The starting design is a 94-residue minibinder that lays a long loop and two helices against its target, a WD40 repeat domain-containing protein from Phaeodactylibacter sp.

Target sequence: MPAYLLGGIEGNVVLVGADNKRTLLGQHQDIVVHVSFFKKDQFAISSSMDAVHKIWDLRTHQLAATIYLFSEDEGYVITTPDGRFDGNANGFEYILLHR

Starting binder sequence: KTIVLPQYEDYDLFEVINFFDFSNDDDITKEELIKKLFELAKAVKIYIEELEKKLKKYINKDDEEEEIDLDLTPQELAIGVKYLEKKGIKVIIN

In silico complex, binder last:
């Protein structure tokens, strides 16, 4: 049975290995509505109803990046756990106004 | 408003909606990923609106207390219930 991903109503993201062992990768603040493997199963991406997306490194089981989307003006911000960030002007404007 | 639903299993974790498969795209750029995530958000919105529509049919049938066939998987029901609760609709599981 191949590895697969589970999303949760409470925001949990779980990797189920081929041996049926479950690993909690982390948590969103809202319902997880989409999960997928990413980059040939080296990463997973999870998407929450609050428009926050998270990328998980499946070799370390650690958060690699968080992506915030702002649908009104297609703004986005990407953060990493070590404090780096990227985005577009609309995303940065939103973050500065709404912390 | 209050909705009374039949008993369902408590599914905390489930295989969720798979709108896109990213697993085979080794060359995806940041810009393409962001574009796909916006498309995903739009697809999710449509999906949630359909779930809300199905559940709201039972709010509008106030004169019947009998079992209602929702034609939803337990996972779809759990998502819809959580969404309605966020909108202030009280959901009672029988």
């Amino acid at each position: 049975m191949p590895a697969y991903l589970l999303g949760g109503i409470e925001g949990n993201v779980v990797l189920v290995g081929a041996d049926n062992k479950r690993t909690l990768l982390g948590q969103h603040q809202d319902i997880v509505v989409h999960v997928s493997f990413f980059k040939k199963d080296q990463f997973a991406i999870s998407s929450s109803m609050d428009a926050v997306h998270k990328i998980w490194d499946l070799r370390t089981h650690q958060l690699a990046a968080t992506i915030y989307l702002f649908s009104e003006d297609e703004g986005y911000v990407i953060t990493t756990p070590d404090g780096r960030f990227d985005g577009n002007a609309n995303g940065f404007e939103y973050i500065l106004l709404h912390r | 408003k209050t909705i009374v639903l039949p008993q369902y299993e408590d599914y905390d974790l489930f295989e969720v909606i798979n709108f896109f498969d990213f697993s085979n795209d080794d060359d995806i750029t940041k810009e393409e990923l962001i574009k796909k995530l916006f498309e995903l958000a739009k697809a999710v919105k449509i999906y949630i609106e359909e779930l809300e529509k199905k559940l709201k049919k039972y709010i509008n049938k106030d004169d019947e207390e009998e079992e209602i066939d929702l034609d939803l998987t337990p996972q779809e029901l759990a998502i819809g219930v959580k969404y309605l609760e966020k909108k202030g609709i009280k959901v009672i599981i029988n």

The loop's backbone hydrogen bonds to the target at Gly7, Ile9 and several points from His34 to Lys39. The first helix covers a largely hydrophobic patch that includes target Ile45, Ile67 and Leu69, while the second rests on target Ile9, Ile31 and Met49. All structures and binding changes described here are computed predictions, not experimental observations.

Each round modifies the best design so far, the incumbent. What does Q75M, in the second helix, do to the starting design? It gives what is expected to be a stronger binder, and becomes the incumbent. The glutamine has no stable partner, whereas methionine rests against target Val33. A flexible nonpolar side chain plausibly suits that valine better than a polar amide does.

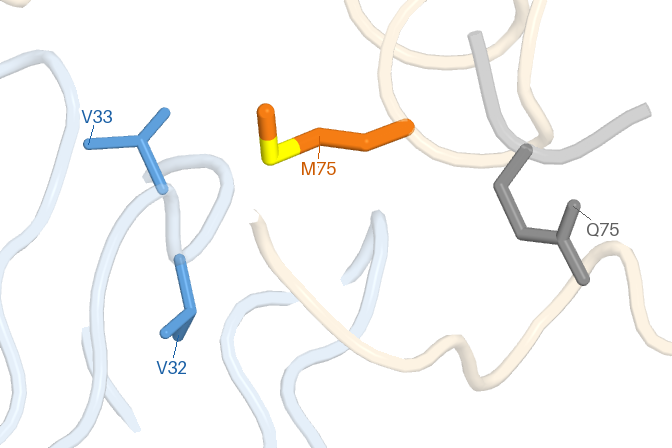
Q75M is shown with the old side chain in gray, the new one in orange, and target Val32 and Val33 in blue. Only one of the repeated predictions is pictured each time, with dashes for its possible hydrogen bonds; the text follows the consensus of the predictions, so the two can differ.

How does the loop respond to I17S? Predicted binding is about the same, so the incumbent stays. Isoleucine and serine both only graze target Val33 and His34, which suggests that the larger side chain contributes little here.

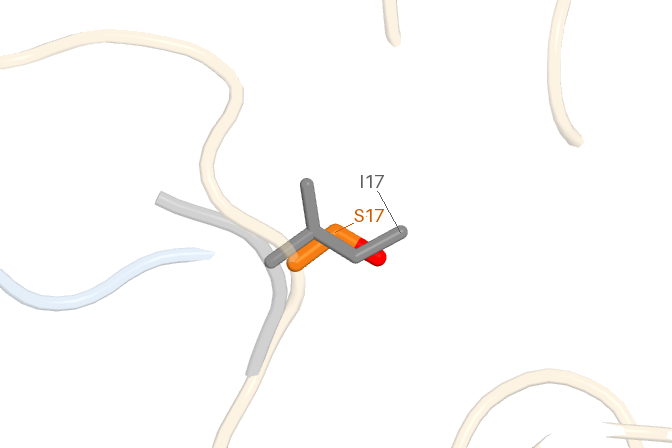
I17S is shown with no target residue near enough to draw.

What about D21N and I28V in the loop, with V44A in the first helix? This design is expected to be a weaker binder and is set aside. Binder positions 21 and 28 make only marginal contact beforehand, but binder Val44 sits against target Val33, which alanine fails to reach. That lost packing is a reasonable suspect, though the round cannot separate the three substitutions.

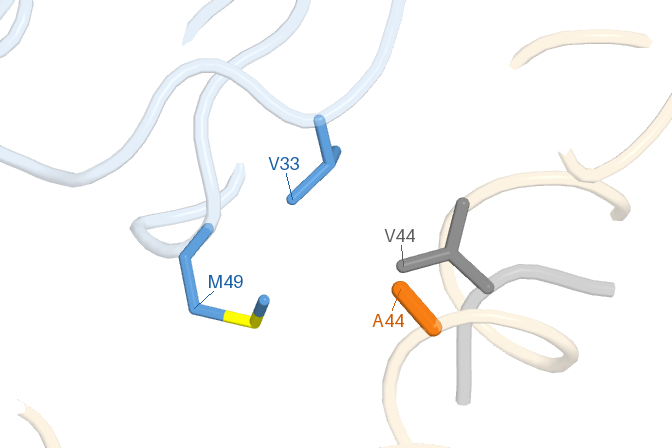
V44A is shown beside target Val33 and Met49.

What happens when the loop takes F14Y, V16A and I17S together? A stronger binder is expected, and all three are carried forward. Binder Tyr14 keeps phenylalanine's contacts with target Gly7 and Gly8, and its hydroxyl adds a hydrogen bond to the backbone of target Val32. Alanine gives up most of valine's packing, while serine now bonds to the backbone of target Val33. Since I17S alone makes little difference, any benefit from it may depend on its neighbors.

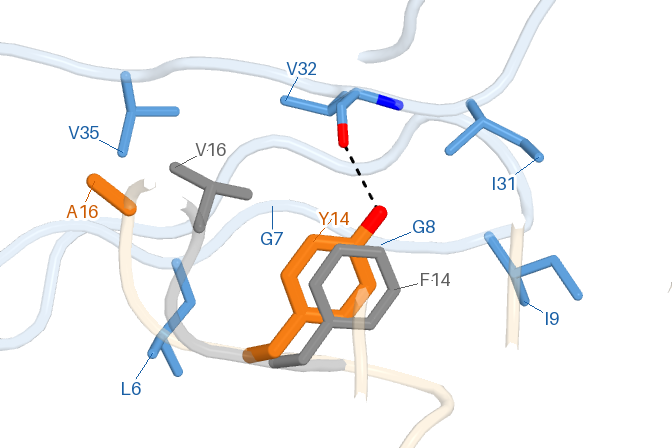
F14Y and V16A are shown among target residues including Gly7, Gly8, Val32 and Val35.

Do D26N in the loop, K30E in the first helix and K82R in the second change the picture? The expectation is a comparable binder, so none is kept. Binder Arg82 gains salt bridges to target Glu10 and Asp30. Binder Glu30 hydrogen bonds to target Tyr76, but replaces a salt bridge to target Asp86 with two neighboring negative charges, and the asparagine only brushes target Lys40. Gains and losses may cancel.

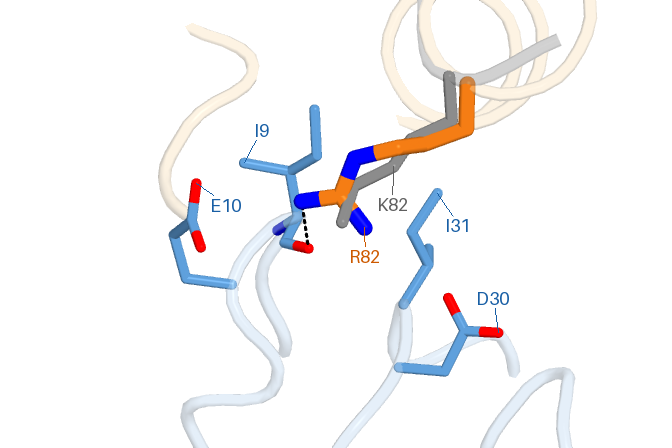
K82R is shown with target Ile9, Glu10, Asp30 and Ile31.

Where do the loop substitutions L13V, E15I and A16Y lead? They yield an expected weaker binder, and the incumbent stands. Binder position 13 leaves target Leu6 and Val14 for Ile9, position 15 moves from target Tyr4 to Val33, and the new tyrosine finds no lasting partner. Backbone hydrogen bonds to target Gly7 and Ile9 disappear, suggesting that the loop has slipped out of alignment.

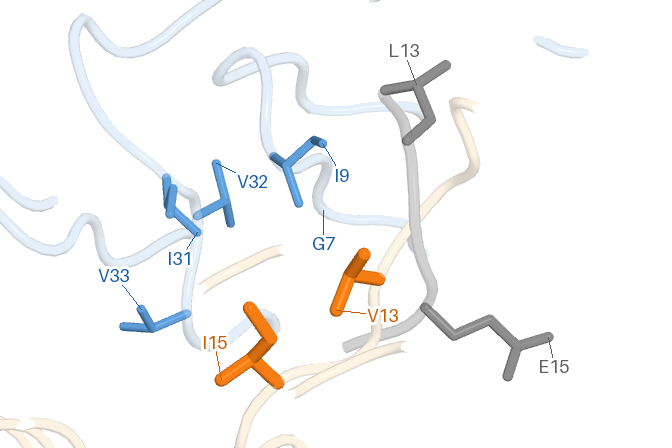
L13V and E15I are shown near target Ile9 and Val33, with the old binder overlaid on the new pose.

How does the design fare with E15M in the loop, L37R in the first helix and K82R in the second? It is expected to bind more weakly and is dropped. Binder Met15 still touches target Tyr4, and binder Arg82 again pairs with target Asp30. Arginine at position 37 retains contact with target Ile45 and His53 but loses Ile67. Placing a charge in this hydrophobic patch may be costly, although the loop also loses hydrogen bonds to target Val33 and Ser36 while forming others.

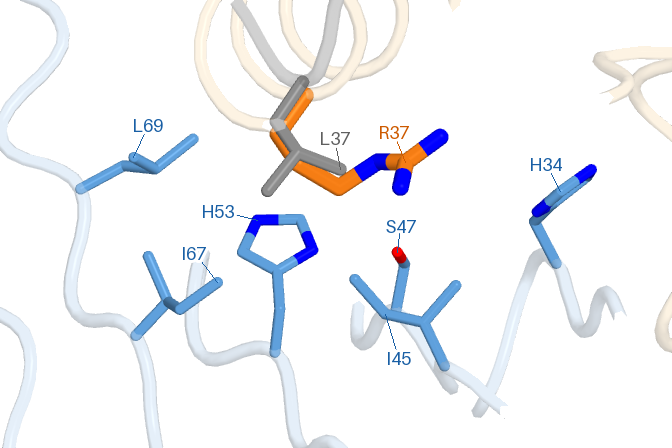
L37R is shown amid target residues including Ile45, His53, Ile67 and Leu69.

What comes of L40P in the first helix? The result is expected to be a much weaker binder and is discarded. Leucine leans on target His34, and proline loses that contact. Proline also lacks the backbone amide hydrogen that helps hold a helix together, so it may disturb the surrounding binding surface too.

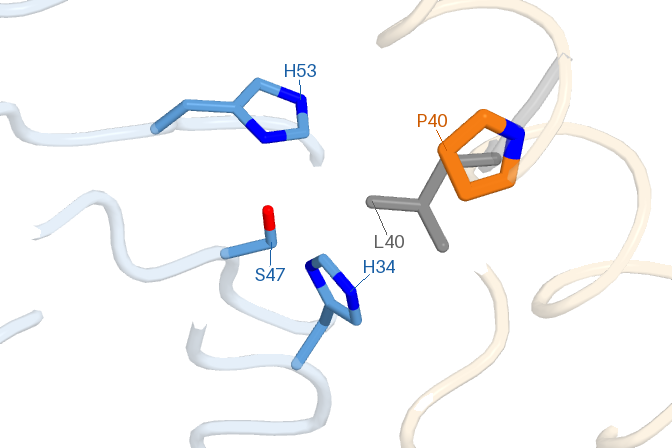
L40P is shown with target His34, Ser47 and His53.

And D12A and F19L in the loop, combined with A78T in the second helix? A far weaker binder is predicted, leaving the incumbent in place. Binder position 12 loses its backbone hydrogen bond to target Ile9, position 19 loosens against target His34, and position 78 comes away from target Ile9 and Ile31. Other second-helix contacts vanish as well. Threonine may be too bulky for alanine's spot, but its effect is not isolated.

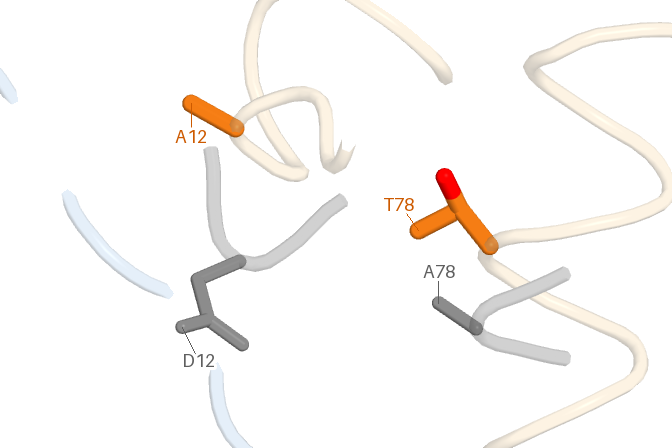
A78T and D12A are shown with the old binder overlaid on the new pose and no target residue near enough to draw.

Does A41E, in the first helix, make a difference? It is expected to be about as strong a binder as the incumbent and is not adopted. Alanine makes no consistent contact, while glutamate reaches target Ala51, His53 and Leu69 and hydrogen bonds to the histidine. The cost of stripping water from a carboxylate may offset these additions.

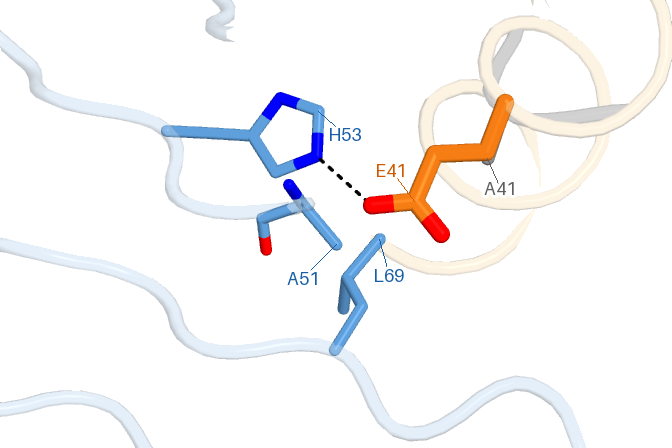
A41E is shown against target Ala51, His53 and Leu69.

What follows from Y14I in the loop? Binding is expected to weaken, so tyrosine stays. Isoleucine keeps none of tyrosine's contacts with target Gly7, Gly8 and Val32. The pose shifts, and binder Leu13 loses its packing too. A flat ring probably lies over the backbone exposed by two glycines better than a branched side chain can.

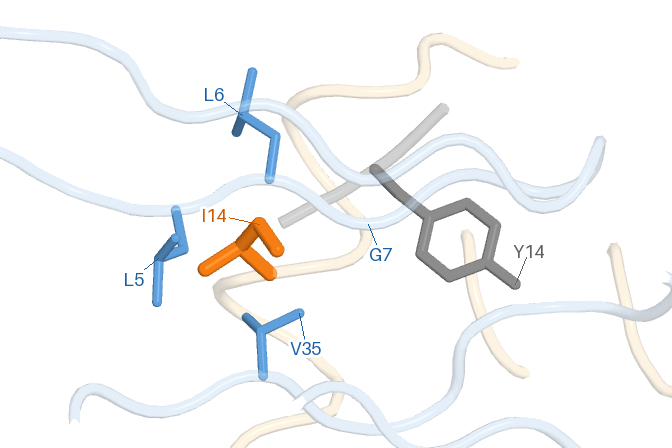
Y14I is shown near target Leu5, Leu6, Gly7 and Val35, with the old binder overlaid on the new pose.

How does P74G play out in the second helix? It makes for an expected stronger binder and a new incumbent. Neither residue holds a contact with the target, so local packing does not explain the result. Elsewhere, the backbone bond to target Ile9 passes from binder Asp12 to Tyr11, and binder Tyr14 gains a bond to target Gly8. Glycine's flexibility might let the binder settle differently.

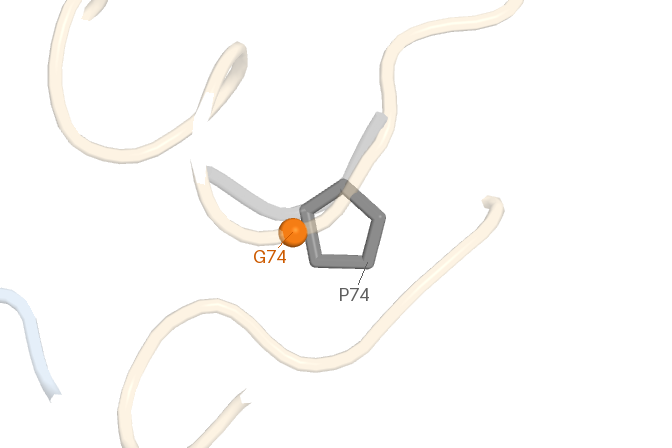
P74G is shown with no target residue within drawing distance.

What is the effect of L13E in the loop? This variant is expected to be a weaker binder, and leucine is retained. Glutamate forms a salt bridge with target Arg22 and still touches target Leu6, but gives up target Val14. The charge pair apparently does not repay the loss of hydrophobic packing.

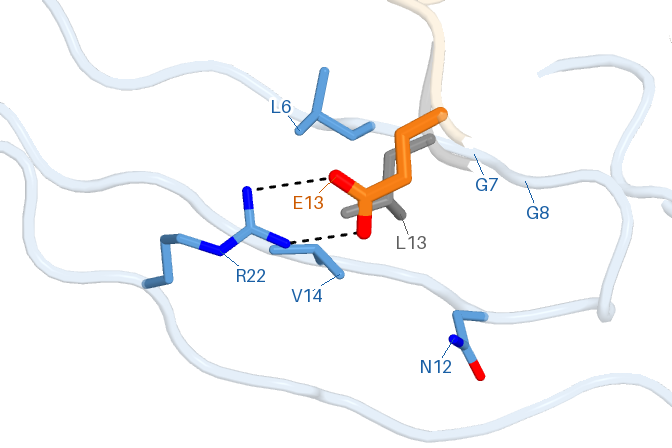
L13E is shown with target residues including Leu6, Val14 and Arg22.

What if E15L and F19Y in the loop accompany F38M in the first helix? A much weaker binder is expected, and all three are left behind. Binder position 15 remains peripheral, and methionine preserves contact with target Leu69 and Glu74. Binder position 19, however, loses its backbone bond and most of its packing with target His34, and loop bonds to target Gly8, Ile9 and Val33 go too. A disturbed loop seems likely, though no single substitution can be blamed.

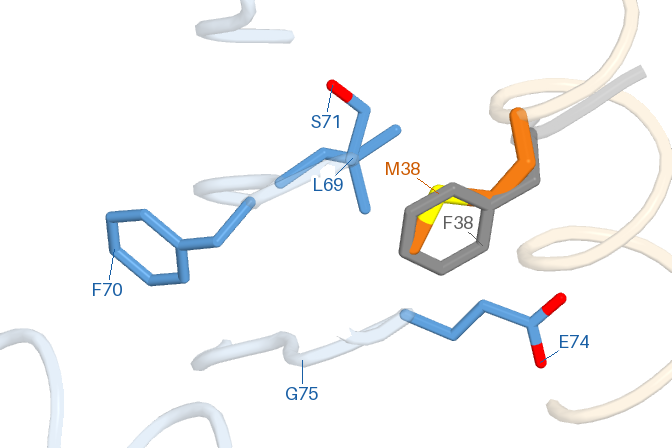
F38M is shown beside target Leu69, Phe70, Ser71, Glu74 and Gly75.

What if D26L in the loop accompanies F38R and A41E in the first helix? The combination is expected to be a stronger binder and takes over as incumbent. Binder Arg38 maintains packing with target Leu69 and Glu74 and adds hydrogen bonds to the backbone of target Phe70, Glu74 and Gly75, a good use of its long stem and polar tip. Binder Leu26 lies along target Lys39 and Lys40, and binder Glu41 again bonds to target His53. A41E alone makes little difference on an earlier incumbent, so the gain probably involves its companions.

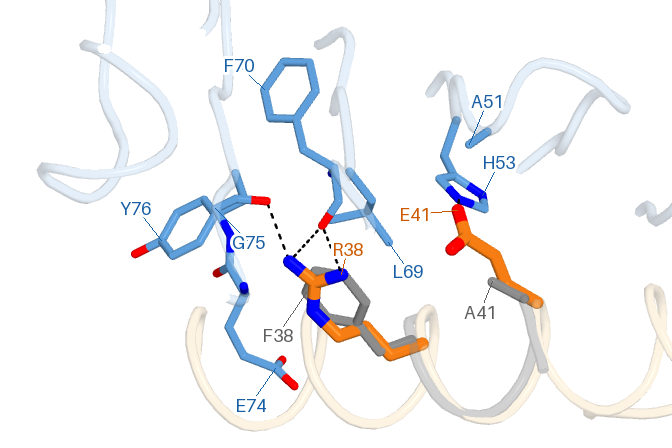
F38R and A41E are shown with target residues including His53, Leu69, Phe70, Glu74 and Gly75.

How do D12L and D25Y in the loop work with E52Y in the first helix? They give an expected far weaker binder and are not kept. Binder position 12 loses its light contact with the target, position 25 moves from target Phe38 to Phe43, and position 52 remains without a partner. Backbone bonds to target Ile9 and Lys39 break. The aspartates may help shape the loop, though neither is tested alone.

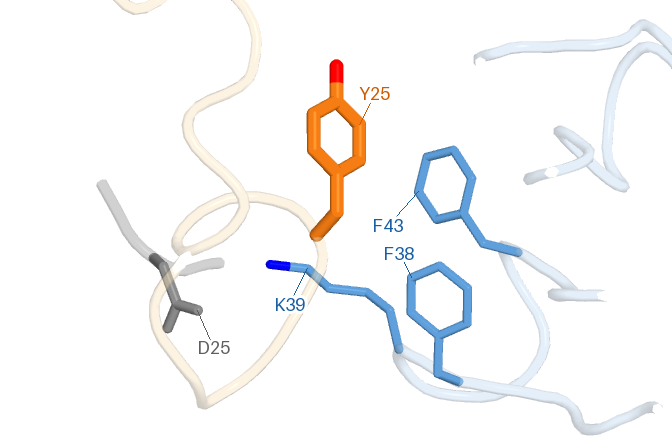
D25Y is shown near target Phe38, Lys39 and Phe43, with the old binder overlaid on the new pose.

What does L13E do on this newer incumbent? Once more a weaker binder is expected, so leucine remains. Glutamate again trades target Val14 for a salt bridge with target Arg22, and this time the loop also loses bonds to target Ile9, His34 and Val35. The same outcome on two backgrounds supports a preference for leucine over a negative charge here.

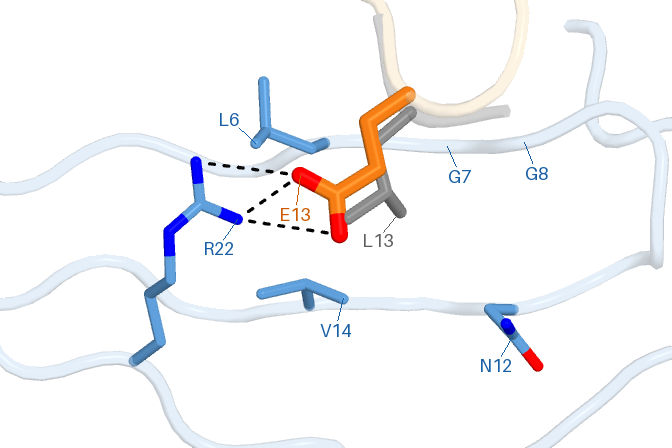
L13E is shown with nearby target residues including Leu6, Val14 and Arg22.

The best design overall carries F14Y, V16A, I17S, D26L, F38R, A41E, P74G and Q75M. It is expected to be a much stronger binder than the starting design, and its interface is predicted with confidence.

Final binder sequence: KTIVLPQYEDYDLYEASNFFDFSNDLDITKEELIKKLRELEKAVKIYIEELEKKLKKYINKDDEEEEIDLDLTGMELAIGVKYLEKKGIKVIIN

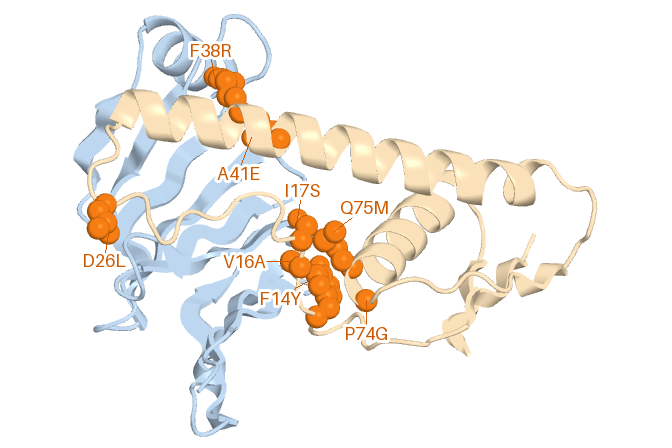
The whole final complex is shown with the target in pale blue, the binder in pale orange, and side chains that differ from the start as orange spheres.

For this target, the predictions favor a loop that hydrogen bonds along target Gly7 to Ile9 and Val32 to Lys40. On the binder, they favor leucine at 13 for hydrophobic packing and an aromatic ring at 14, with tyrosine doing well alongside small residues at 16 and 17. Binder Asp12 and Phe19 look worth preserving, although they are only ever changed in combinations.

In the binder's helices, the predictions favor nonpolar residues at 37, 40, 44 and 75, alanine at 78 and glycine at 74. Arginine at 38, reaching the target backbone, does well together with binder Leu26 and Glu41. They argue against proline at 40, glutamate at 13 and, less certainly, a charge at 37. Above all, they suggest avoiding substitutions that pull the loop off the target's backbone, even when a new side-chain contact comes in exchange.